# Side-chain swaps in a minibinder against FtsQ/DivIB

The target was the cell division protein FtsQ/DivIB from Ligilactobacillus salivarius, possibly just one domain of it. Its binding site spanned several strands and neighbouring loops, mixing aromatic and charged side chains with exposed backbone.

Target sequence: MILSDIFKERNYYKLTSNGRELNVGQKATNGNYPFILDFKKKTLLHEAAQQVGEMPKKVRFGISEIHSNPTKVNPKRVKLVMNDGNEVIGSIDTLAAKMSYYPSMAKALGKKGVIDLEVGAYAYPYNNK

Starting binder, 63 residues: SKKEELQKIREEIEEQAKKVKTLLEALKLKRRIRKKYRDHEKYQNEIFDIILEIFNEWMKKNQ

All structures and binding effects here were computed, and none was measured. The helical binder met the site mainly through helices 2 and 3. Each mutant was built on and compared with the best design so far, called the template.

## K to V at position 30, R to K at position 31

Computed binding went down sharply, and the mutant had no reliable pose. On helix 2, K30 had hydrogen-bonded to target S64, while R31 formed a salt bridge with target E65. Valine cannot make that hydrogen bond, and lysine keeps arginine's charge but not its geometry, so either swap could have contributed.

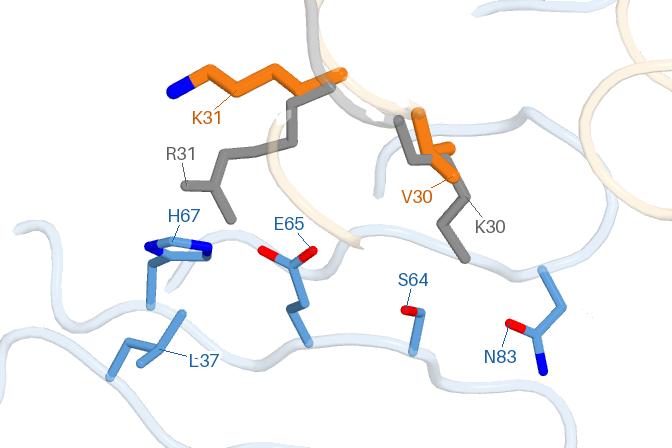
The swaps at 30 and 31, overlaid on the earlier pose near target S64 and E65, with old side chains gray, new ones orange and target residues blue. These views use one predicted model apiece and draw its polar contacts as dashes; the discussion ignores those that don't recur across predictions.

## L to Q at position 23, F to H at 48, L to D at 52

Computed binding went down, leaving no trustworthy pose. Binder L23 had lain against target Y12, A28 and F35, F48 against target G85, K112 and Y126, and L52 against target N83. Making all three more polar probably cost too much packing.

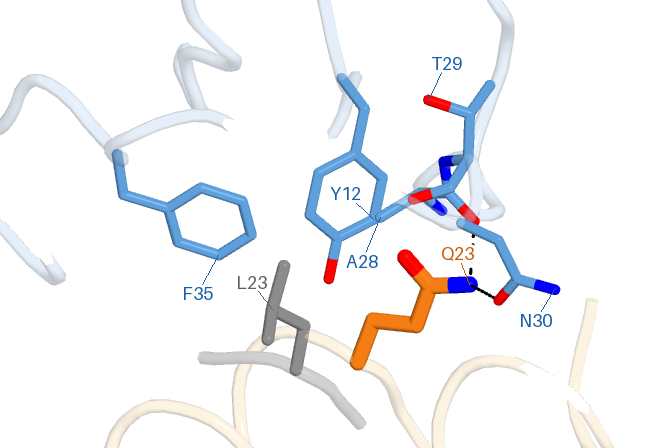
L to Q at position 23, near target Y12, A28 and F35.

## L to E at position 52, Q to S at position 63

Computed binding went up, and this mutant became the template. On helix 3, E52 lay against target G85, where leucine had touched N83. The terminal S63 settled on target T29, whereas glutamine had only grazed that region. Binder K30 also took over the salt bridge to target E65 from R31. The credit could not be split between the swaps.

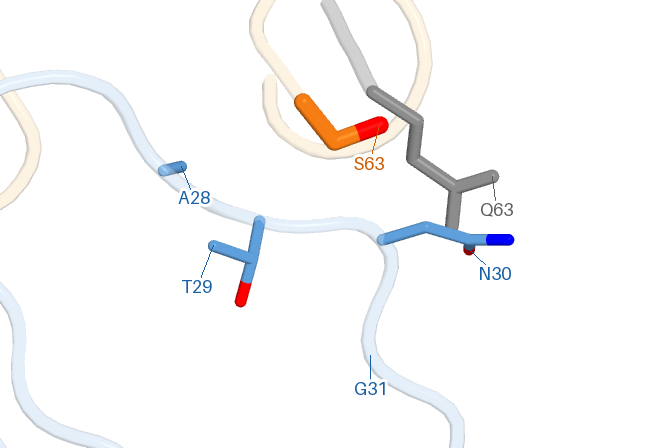
Q to S at position 63, near target A28, T29 and N30.

## E to Q at position 41, F to S at 48, E to M at 52

Computed binding went down steeply, with no dependable pose. The swaps removed the charge that paired the binder's loop residue E41 with target K129, took away the ring resting on target K112 and Y126, and replaced the glutamate beside target G85. Any of these could have mattered.

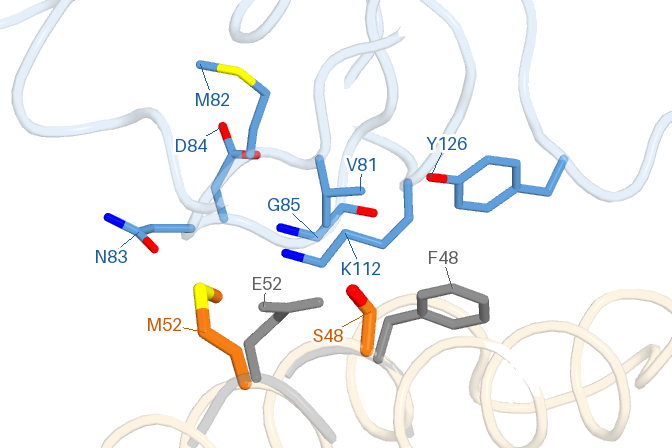
The swaps at 48 and 52, overlaid on the earlier pose near target G85, K112 and Y126.

## L to Y at position 23, N to Q at position 45

This pair sent computed binding far down, and the binder could not be placed reliably. L23 had nestled against target Y12 and F35, and N45 on helix 3 had hydrogen-bonded to the backbone of target G110 and K112. Both replacements were larger, so crowding or a misplaced amide seemed plausible.

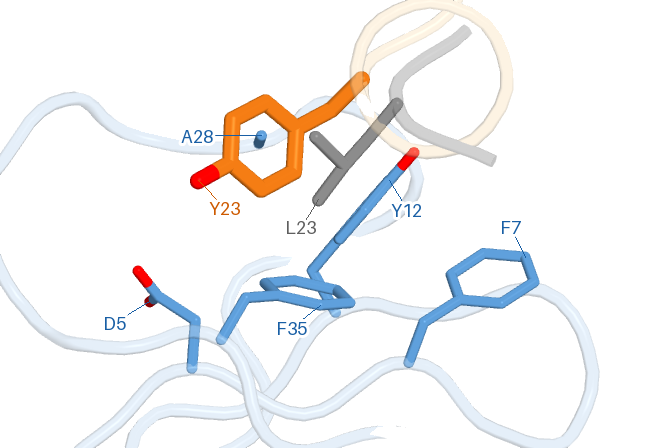
L to Y at position 23, near target F7, Y12 and F35.

## L to A at position 27, E to K at position 52

Computed binding went down by a wide margin, without a convincing pose. Alanine removed most of a helix 2 side chain that had rested on target L37 and E65, while lysine reversed the charge beside target G85.

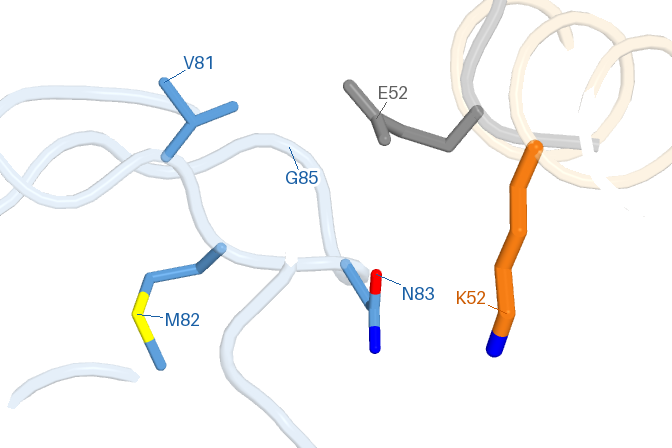
E to K at position 52, near target N83 and G85.

## E to H at position 41

With this swap alone, computed binding went down. Histidine touched and hydrogen-bonded to target N127, but glutamate's salt bridge to target K129 was gone, as was the one from binder K30 to target E65. The neutral bond apparently did not repay the lost charge pairs.

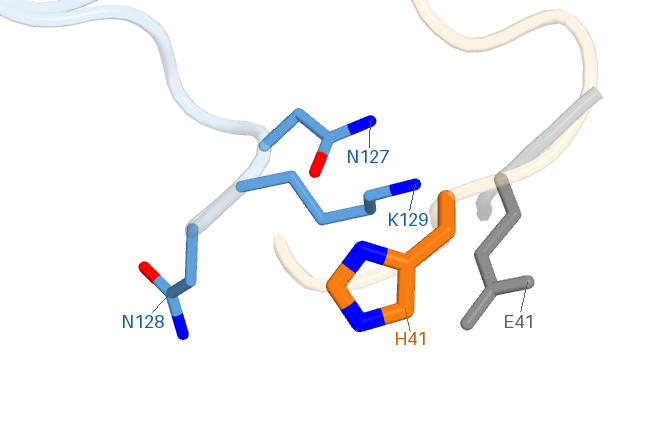
E to H at position 41, near target N127 and K129.

## L to M at position 23, R to W at 38, D to Y at 49

Computed binding went down heavily, and no credible pose emerged. Binder R38 had paired with target E87, and D49 with target K112. Bulky aromatics could sustain neither salt bridge, a likely cause, though the effect of methionine beside target Y12 and F35 could not be separated.

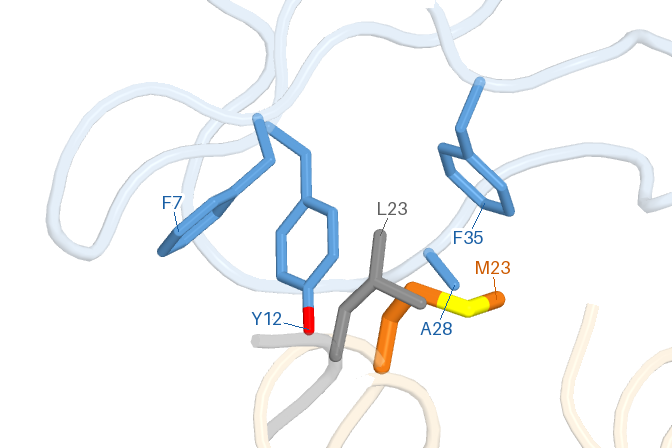
L to M at position 23, near target Y12 and F35.

## E to K at position 52

Tested by itself, this charge reversal took computed binding down. Lysine leaned on target N83 rather than G85, and helix 2 rearranged its contacts: R31 regained the salt bridge to target E65 from K30, and L27 left target L37. The drop was smaller than when L to A at position 27 came with it, suggesting that the leucine mattered too.

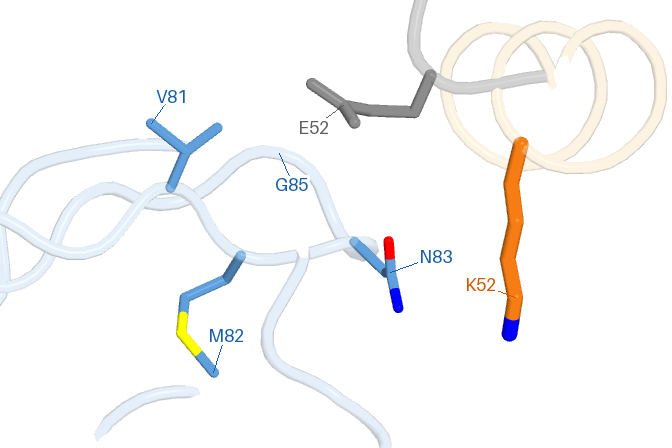
E to K at position 52, beside target V81, N83 and G85.

## Q to D at position 44, S to Q at position 63

Computed binding went down. On helix 3, D44 hydrogen-bonded to target N127 but gave up glutamine's contact with target Y126. The restored Q63 found no steady partner in place of target T29, and binder M59 left target F35. Lost packing at either end of the helix may have been responsible.

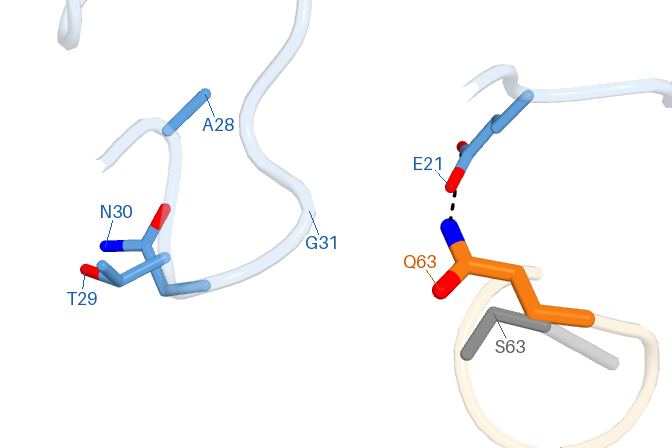
S to Q at position 63, near target A28, T29 and N30.

## N to D at position 45

Here computed binding went down. Aspartate gained a salt bridge to target K112 but lost asparagine's hydrogen bonds to the backbone of target G110 and K112. An amide can donate to backbone carbonyls and a carboxylate cannot, which probably outweighed the new charge pair.

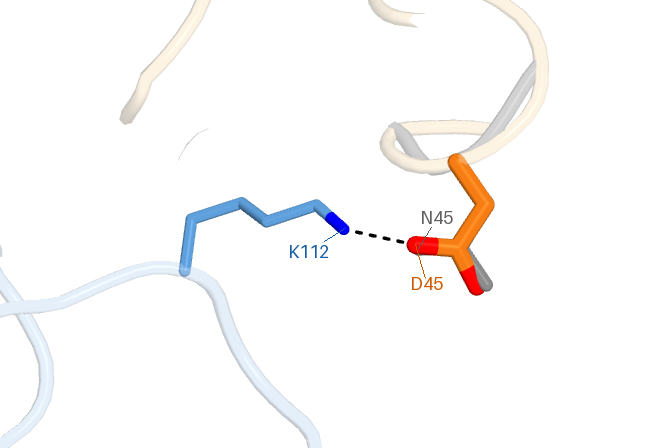
N to D at position 45 beside target K112, with the old binder overlaid on the new pose.

## R to Y at position 31

The tyrosine brought computed binding down. It lay against target H67 and V81, where arginine had only brushed H67. However, binder N45 lost its bond to the backbone of target G110, and M59 came away from target F35. The extra local packing may have disturbed the fit elsewhere.

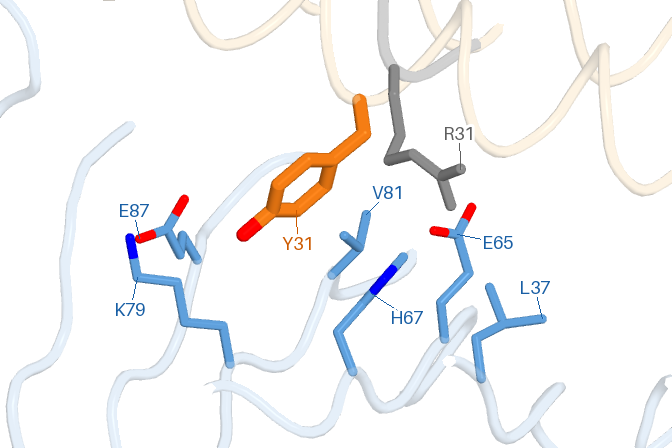
R to Y at position 31, near target E65, H67 and V81.

## R to L at position 34, R to Y at 38, D to W at 49

Computed binding went down drastically, with no reliable placement. R34 on helix 2 had touched target V81 and hydrogen-bonded to target Y126 and the G85 backbone. Leucine could make neither bond, and the other swaps removed the salt bridges to target E87 and K112. Together they probably stripped too much from this polar region.

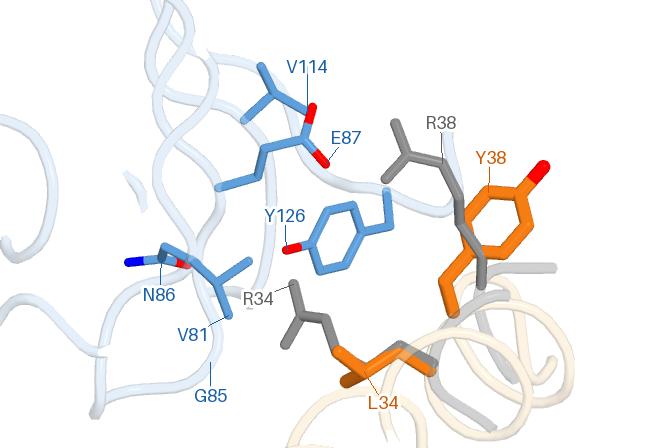
The swaps at 34 and 38, overlaid on the earlier pose near target G85, E87 and Y126.

## R to V at position 38, N to Q at position 45

Computed binding went a long way down, and the pose was uncertain. Valine lacked the charge to pair with target E87 and arginine's reach toward target Y126. Glutamine's extra carbon may have displaced the amide from the target backbone. Neither swap was isolated.

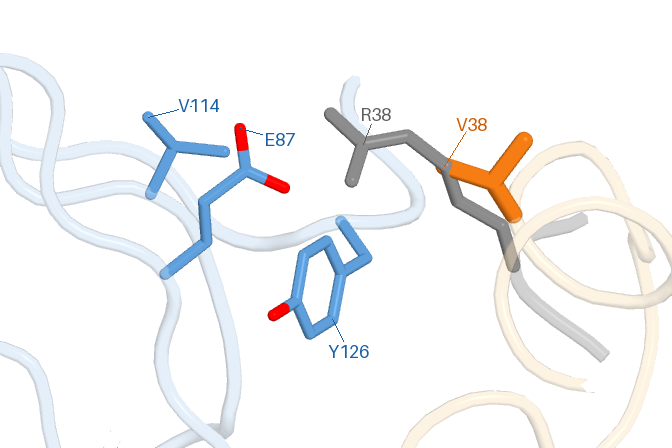
R to V at position 38, near target E87, V114 and Y126.

## M to F at position 59

Computed binding went up, making this the new template. Like methionine, the phenylalanine on helix 3 rested on target F35, and binder L23 picked up a contact with target A28. A rigid ring probably fitted this aromatic patch better than a flexible chain.

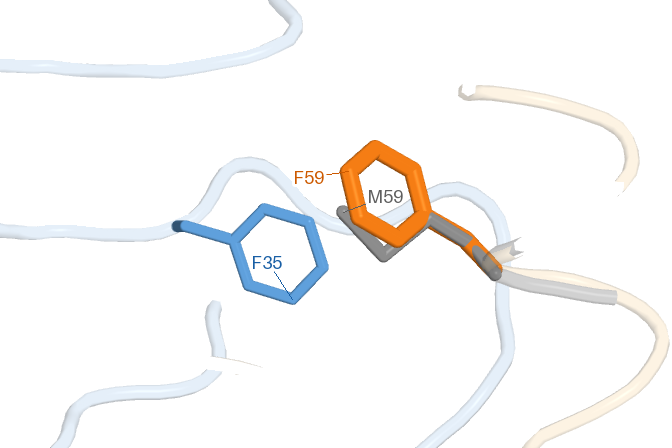
M to F at position 59, beside target F35.

## E to A at position 52

Shortening this side chain sent computed binding sharply down, and the pose shifted. Glutamate had touched target N83 and G85, but alanine reached only N83. Among other rearrangements, binder R34 lost its hydrogen bond to target Y126, and H40 its backbone bond to target N127. Since lysine had also fared worse, both length and charge may have helped glutamate seat the helix, although it formed no salt bridge with the target.

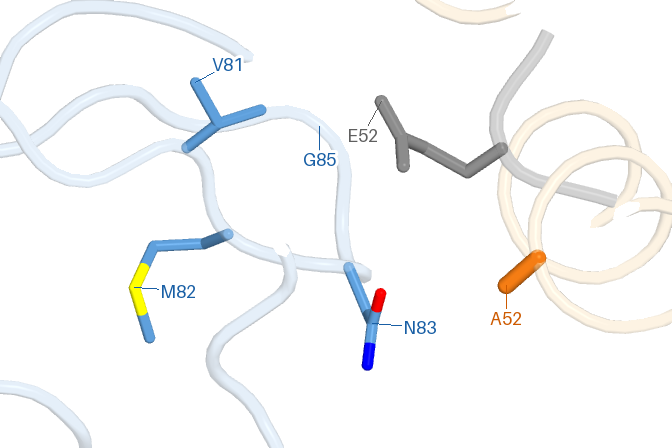
E to A at position 52, near target N83 and G85.

## L to W at position 24, F to V at 48, N to V at 62

Computed binding went down greatly. Yet W24 still touched target F7, V48 kept target K112 and Y126 and added G85, and position 62 remained peripheral. Binder N45 lost its bond to the target G110 backbone, while R34 gained a salt bridge to target E87. The contacts did not explain so large a drop.

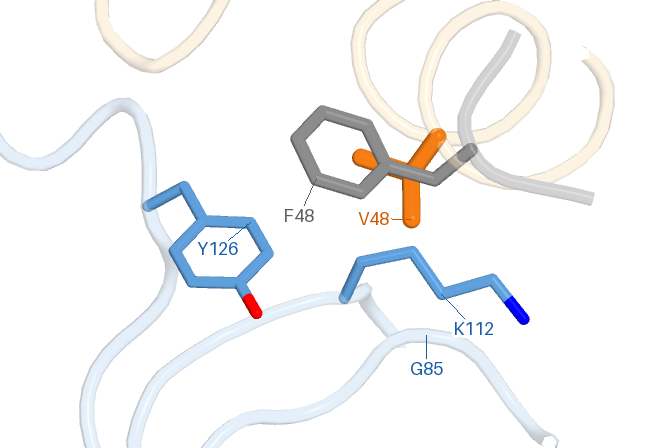
F to V at position 48, near target G85, K112 and Y126.

## L to V at position 23, L to S at 24, Q to T at 44

Computed binding went up, and all three swaps were kept. V23 held on to target Y12 and F35 while releasing A28, and S24 still touched target F7. T44 retained the contact with target Y126 and added a hydrogen bond to target N127, whereas aspartate had made only the bond. That pairing may have helped, but no swap was tested alone.

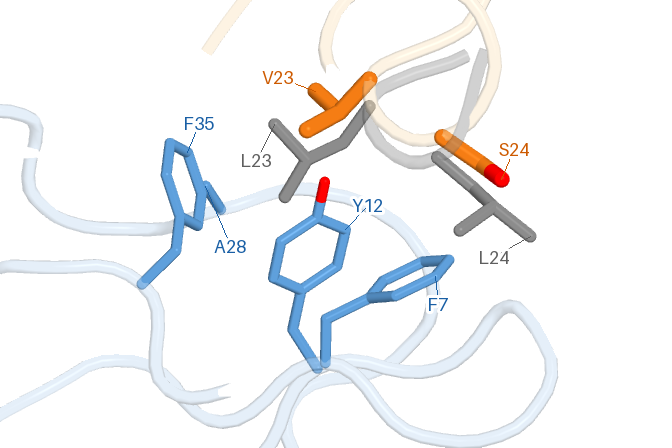
L to V at position 23 and L to S at 24, near target F7, Y12 and F35.

## The best design

That last mutant was the best overall, with computed binding far above the start and a confidently modelled interface. It carried V23, S24, T44, E52, F59 and S63.

Final binder: SKKEELQKIREEIEEQAKKVKTVSEALKLKRRIRKKYRDHEKYTNEIFDIIEEIFNEWFKKNS

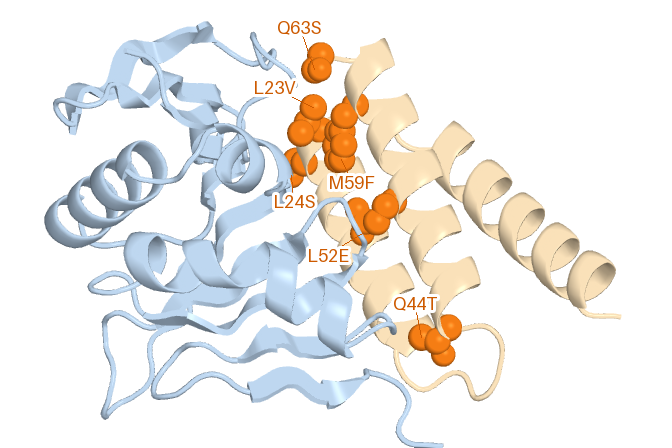
The final complex, with the target pale blue, the binder pale orange and the changed side chains as orange spheres.

## What this target wants from a binder

At the target's hydrophobic patch of Y12, F35 and L37, the predictions favored aliphatic side chains at binder positions 23 and 27 and phenylalanine at 59. Serine at 24 sufficed beside target F7.

Across the polar region, they favored matched charges: binder K30 with target E65, R31 with target D38, R38 with target E87, E41 with target K129, and D49 with target K112. Binder R34 and N45 bonded to exposed target backbone, F48 and T44 rested on target Y126, and E52 lay against target N83 and G85. Many of these were changed only in groups, so their individual worth remained uncertain.

Single swaps argued against tyrosine at binder position 31, histidine at 41, aspartate at 45, and lysine or alanine at 52. More broadly, the predictions disfavored trading the binder's salt bridges and backbone hydrogen bonds for hydrophobic bulk, and every mutant that replaced F48 fared worse.